A binder for this site on an MmcQ/YjbR family DNA-binding protein from Phenylobacterium sp. faced a mixed chemical problem: greasy side chains to cover, exposed backbone to hydrogen-bond, and acidic and basic groups close together. Every structure and binding outcome here was computed, not measured in an experiment.

The target sequence: MKVRFCNDGSSRMVSADDFRQMALSLPRAVEKQVLGSQEFRIRDKASATVGWPEPGWAVVRLTPKDQAAFMGKSPALSPEPGGRGRRGVTRVRLAGLDAGLMAPLVQAAWRLVHDASQARA

The starting nanobody: QVQLVESGGGLVQAGGSLRLSCAASGYSISLYRMGWYRQAPGKERELVAGISPSGENTYYADSVKGRFTISRDNAKNTVYLQMNSLKPEDTAVYYCAAAPPLPGPDLYWGQGTQVTVSS

Structure prediction before any mutation:
């Protein structure tokens, strides 16, 4: 059994701005404001949102396989209610997200949408 | 399947008030971010106000802040826009909009309700 210990001497919380900067660093990603939240889109398809459902939260699109893998690593992740959650749409509580998981998470969401948009091209 | 129906628009004198309603059907709005957009003749549609699914967080365009109030009644599946101290520049077609938690299709839109503010 593997036990994970966190040393709070350098505790880091993921901010909305941290999430935003990471999302916008990825190729072809653009930001769009939607009803007061920020969506990050690749060829007009959103991969993630920050500020949803409320401040301090984000939502990412993942495959169901990636959703399960990330949820196994962090309790800050939970599926969206209903069919969207079963298809991989995942809520992220930023204050509880390990900073080391943010970039892989955002990249996985970007990859899903980027690969889908390339297949249609 | 999702339908949004606006009501409460009309003609009002400057300084007056109107309350817009948006009744939703085909889904529960309790899971959706809701809001109002408006479009004046010859202009692009612009966001006026938004409200989180729980109603705890709101957003207002600078031009309406302090005059307009968005609210929701999830039990009645309805969103409201209280518009006070109306000005001629508030004249527009007002559209109710709904955003799913993350993206499927574009925003769901109502058909719009005309608001006309005369001086």

Numbering ran sequentially along each chain, not by an antibody scheme. Each variant was built on the current lead, initially the starting nanobody, and compared with it.

N57K replaced a CDR2 asparagine that hydrogen-bonded to target E54 and lay against target P55. Predicted affinity after this substitution stood below that of the current lead, and no reliable binding mode emerged. Although lysine could in principle pair with glutamate, it may have been too long to reproduce the amide's close fit.

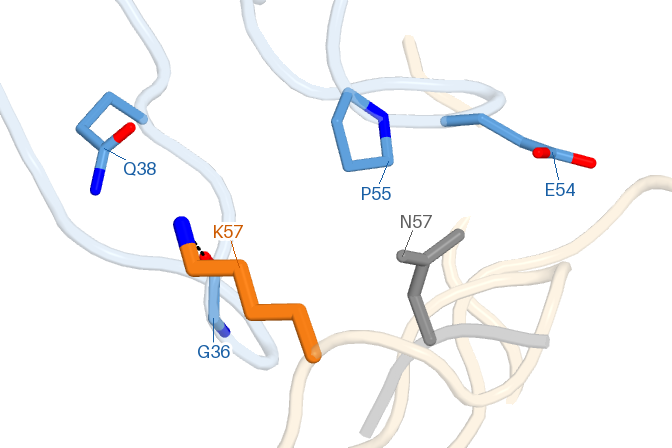
N57K near target G36, Q38, E54 and P55, with the old side chain gray, the new one orange and target residues blue. In every panel, a dashed line is a polar contact in that particular model; a bond that most other predictions lack is treated as absent in the text.

G35P/N57P changed the same asparagine and a CDR1 glycine that grazed target L35. When introduced into the binder, the pair severely impaired predicted binding and left its placement uncertain. Proline restricts the backbone and cannot donate a hydrogen bond, so either substitution could have been responsible.

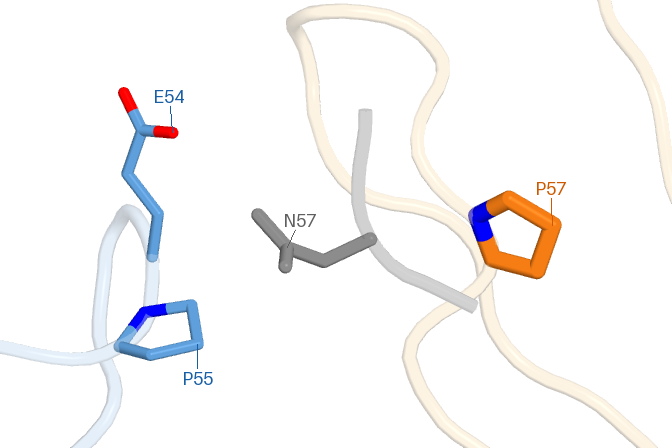
N57P, overlaid on the earlier design's pose, with target E54 and P55.

Y59H/P103D altered a CDR2 tyrosine resting on target G36 and a CDR3 proline against target A46 and R61. For predicted binding, the combination was inconsequential, and it was not kept. H59 hydrogen-bonded to target Q33 and D103 formed a salt bridge with target R84, while binder P101 lost its contact with that arginine. The polar gains may simply have offset the lost packing.

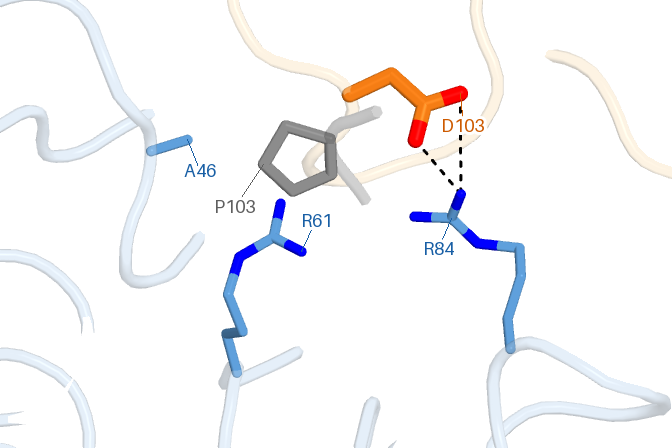
P103D with target A46, R61 and R84.

L31V/Y32I/G35S/P101N changed CDR1 residues that brushed target W52 (L31 and Y32) or L35 (G35), plus a CDR3 proline nestled against target W52, E80 and R84. What the set did was reduce predicted binding, with no dependable complex. Putting a polar amide beside the tryptophan was one plausible cost among several.

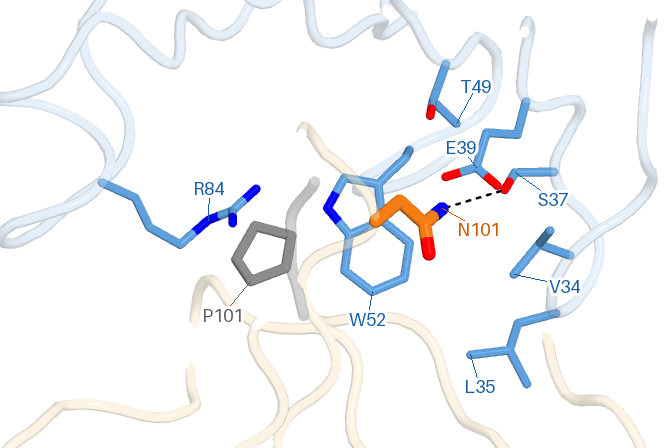
P101N with target V34, L35, S37, E39, T49, W52 and R84.

R33V/P101W changed that proline again, along with a CDR1 arginine that lay against target L35 and W52 and hydrogen-bonded to target S37 and the V34 backbone. Modelled affinity fell far below that of the current lead, and no convincing arrangement was found. Valine lacks arginine's reach and donors, while tryptophan may have crowded the proline's niche.

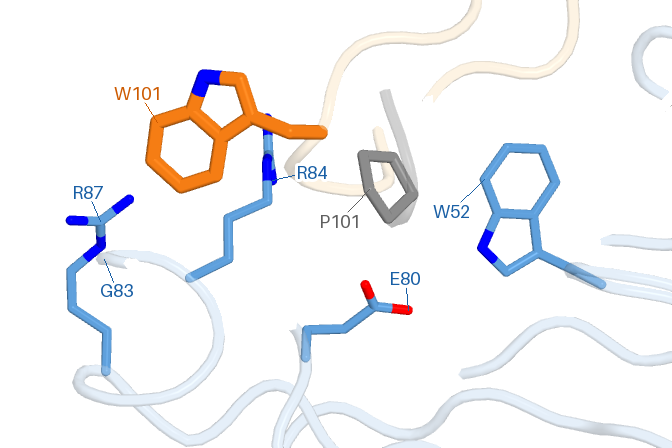
P101W, overlaid on the earlier design's pose, with target W52, E80, G83, R84 and R87.

R33F/A99N replaced the same arginine and a CDR3 alanine in slight contact with target V34 and L35. Together they impaired predicted binding, leaving the geometry unresolved. Phenylalanine could not supply the arginine's hydrogen bonds, though the added amide beside greasy residues may also have mattered.

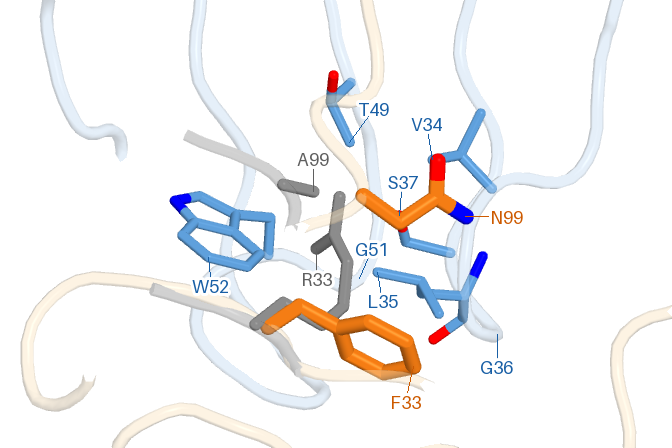
R33F/A99N, overlaid on the earlier design's pose, with target V34, L35, G36, S37, T49, G51 and W52.

G35F put an aromatic ring where the binder's glycine had skimmed target L35. For predicted binding, this was harmful, and the model settled on no trustworthy orientation. The glycine probably left room for the target's leucine, which would also fit the earlier proline and serine variants.

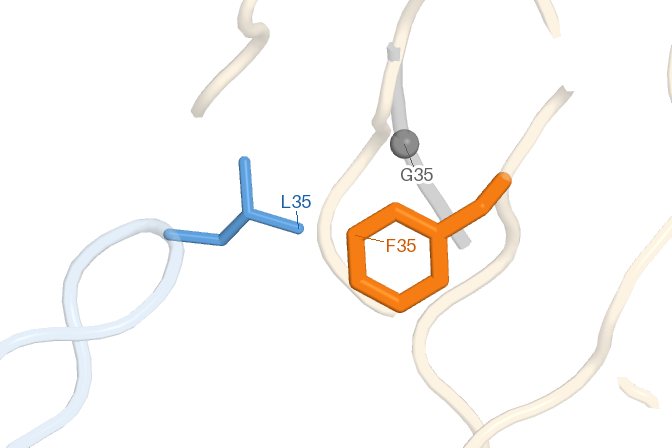
G35F beside target L35.

N57M returned to the asparagine beside target E54 and P55. Its effect was to reduce predicted binding, again without a credible complex. Methionine is greasy and cannot donate a hydrogen bond to glutamate; taken with the lysine result, this suggested a place for a short polar side chain.

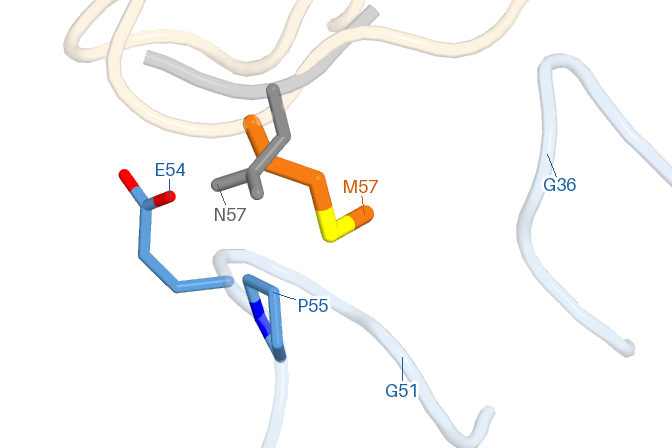
N57M with target G36, G51, E54 and P55.

G104P replaced a CDR3 glycine that only just reached target R84. Predicted affinity rose above that of the current lead, and this variant took its place. P104 lightly touched target R61 and R84, while binder P101 and P103 lost their packing against R84 and R61, respectively. The contacts did not explain the gain; proline may have stiffened the loop in a useful shape.

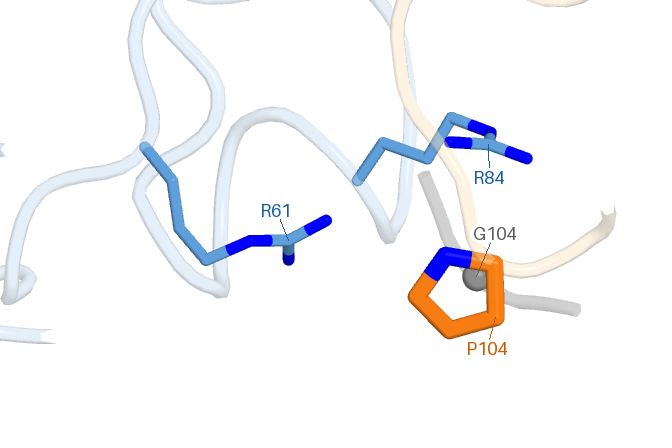
G104P with target R61 and R84.

P53G/P101M changed a CDR2 proline that met the target's own P53, and the CDR3 proline, which now lay against target W52, V59 and E80 and made a backbone hydrogen bond to target T49. When introduced, the pair sharply impaired predicted binding and gave no reliable placement. Losing both rings plausibly loosened the loops and removed compact packing surfaces.

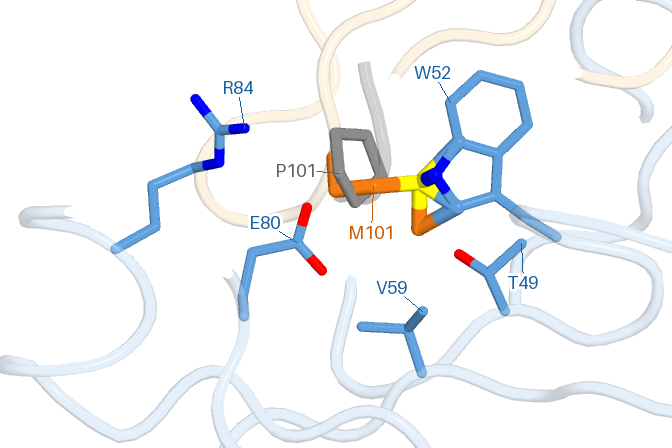
P101M with target T49, W52, V59, E80 and R84.

A97K/L102I altered an alanine at the edge of target L35 and a CDR3 leucine seated among target A46, A48, V59, V60 and R61. For modelled binding, the pair was harmful. I102 kept most contacts and the backbone hydrogen bond to target R84 but lost V60, and K97 hardly reached L35. Binder L31 gained contact with target P81, while binder D106 lost its salt bridge to target R41. Either isoleucine's branching or a charge near the target's leucine could have been the cost.

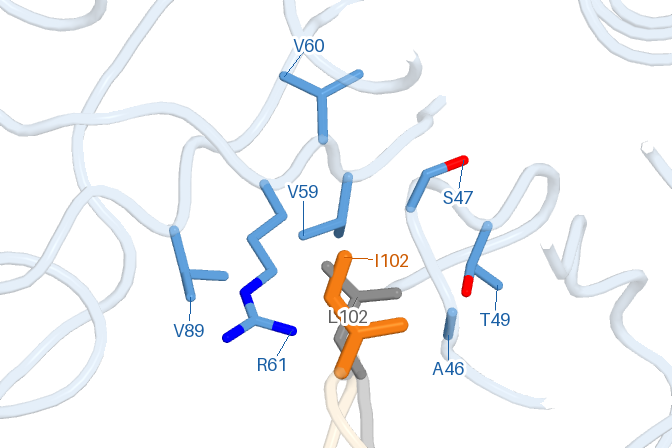
L102I with target A46, S47, T49, V59, V60, R61 and V89.

S28T changed a CDR1 serine with no lasting target contact. It left predicted binding essentially as it was and was not retained. The threonine also stayed clear of the target, so its extra methyl presumably had nothing to cover.

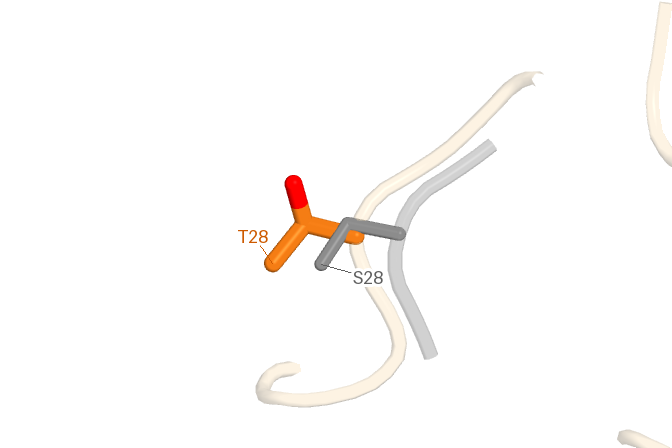
S28T, with no target residue near enough to draw.

R33M/P105W replaced the arginine, here covering target L35 and W52 and hydrogen-bonding to the backbone of target L35 and G51, and a CDR3 proline that grazed target R84. Predicted affinity dropped far below that of the current lead, with no dependable binding mode. Methionine kept a long greasy chain but lacked the donors, though the bulky tryptophan could also have disturbed CDR3.

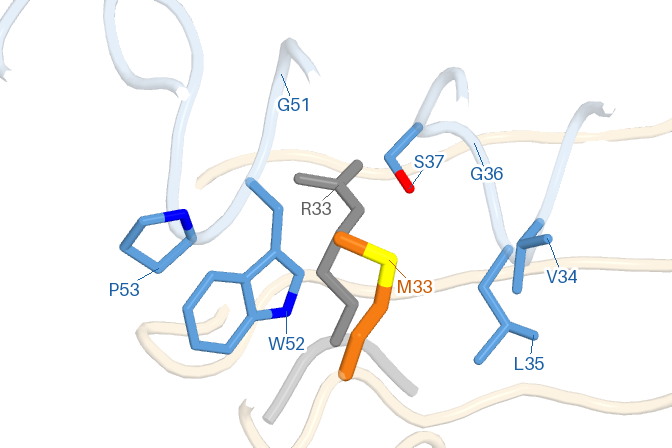
R33M with target V34, L35, G36, S37, G51, W52 and P53.

P100G/P103S changed CDR3 prolines lying against target R84 (P100) and target E39 and A46 (P103). In this binder, the pair improved predicted binding, and the variant became the current lead. S103 hydrogen-bonded to target E39 and R41, while G100 made only glancing contacts. Binder L31 and P101 engaged target R84, D106 moved its salt bridge from R41 to R84, and L102 lost target V60. Serine's hydroxyl and freed backbone NH likely suited this charged patch, perhaps helped by glycine's flexibility.

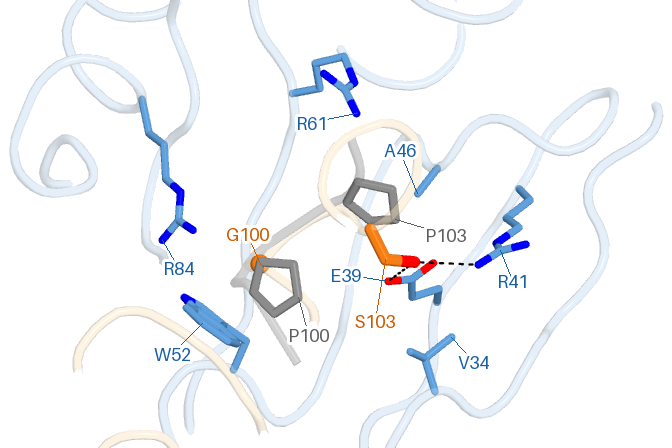
P100G/P103S with target V34, E39, R41, A46, W52, R61 and R84.

L31S/S52F/E56R/L107I spanned the CDRs. Binder L31 had a backbone hydrogen bond to target R84, S52 hydrogen-bonded to target E54, E56 sat near that same acid, and L107 brushed target V34. For predicted binding, the set was beneficial, and it was carried forward. F52 covered target E54 and P55 and I107 settled against V34, while S31 and R56 made only light contact. Binder S103 gained backbone hydrogen bonds to target A46 and R61, and P104 reached target K45, although packing against target Q33 and E80 was lost. Added nonpolar contact and relief of like-charge repulsion could both have helped.

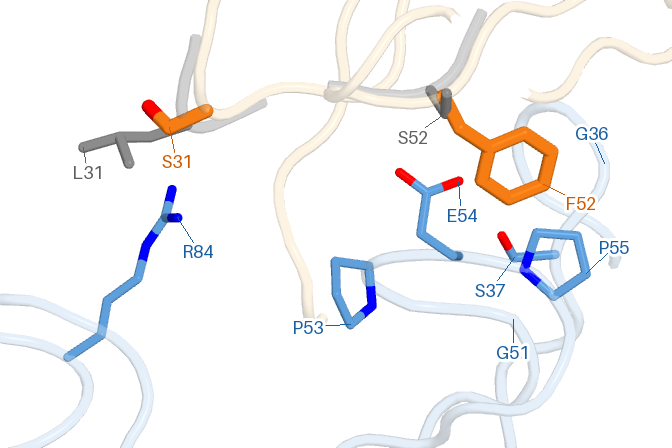
L31S/S52F with target G36, S37, G51, P53, E54, P55 and R84.

R33K/F52S/N57S/I107L changed the arginine, now also salt-bridged to target E39, the residues contacting target E54 and P55, and the isoleucine against target V34. These substitutions left predicted binding about where it was and were not adopted. K33 still covered target L35 and W52 and hydrogen-bonded to the target's G51 backbone, and S57 preserved the asparagine's contacts. S52 and L107 touched the target only lightly, and other contacts shifted in both directions. Retaining donors at binder positions 33 and 57 may explain the tolerance.

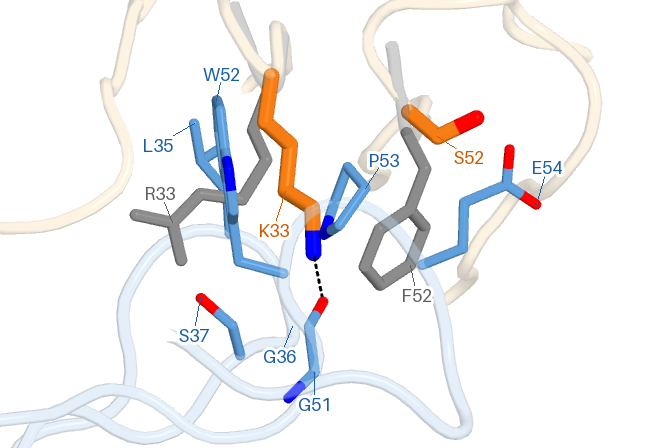
R33K/F52S with target L35, G36, S37, G51, W52, P53 and E54.

The best design carried L31S/S52F/E56R/P100G/P103S/G104P/L107I. Its modelled interface was confident, and its predicted binding was far better than at the start.

Its sequence: QVQLVESGGGLVQAGGSLRLSCAASGYSISSYRMGWYRQAPGKERELVAGIFPSGRNTYYADSVKGRFTISRDNAKNTVYLQMNSLKPEDTAVYYCAAAGPLSPPDIYWGQGTQVTVSS

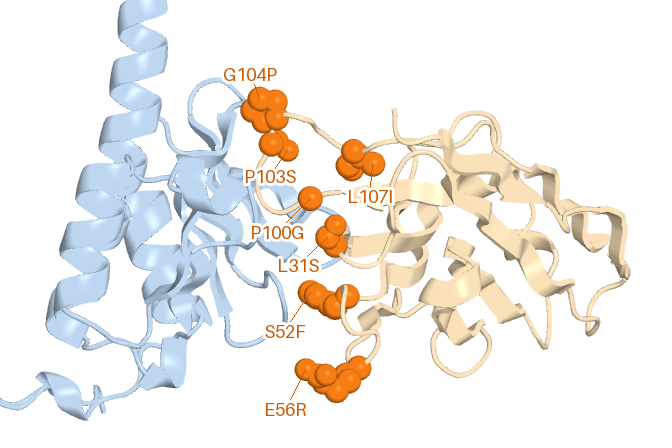
The whole final complex, with the target pale blue, the binder pale orange and side chains that differ from the start as orange spheres.

Overall, the predictions favored a long, positive hydrogen-bond donor at binder position 33, spanning target L35 and W52, with glycine at 35 and framework Y37 and L47 around that leucine. Position 57 suited a short polar residue facing target E54. In CDR3, the favored pattern was P101 against target W52, L102 in the patch around target A48 and V59, serine at 103 for target E39 and R41, and proline at 104, with D106 pairing with nearby basic residues. Glycine at 100, phenylalanine at 52, isoleucine at 107 and removal of the acid at 56 were supported only in combination. The predictions argued against bulk at 35 and long side chains at 57 and, less directly, against nonpolar replacements at 33 or giving up the proline at 101.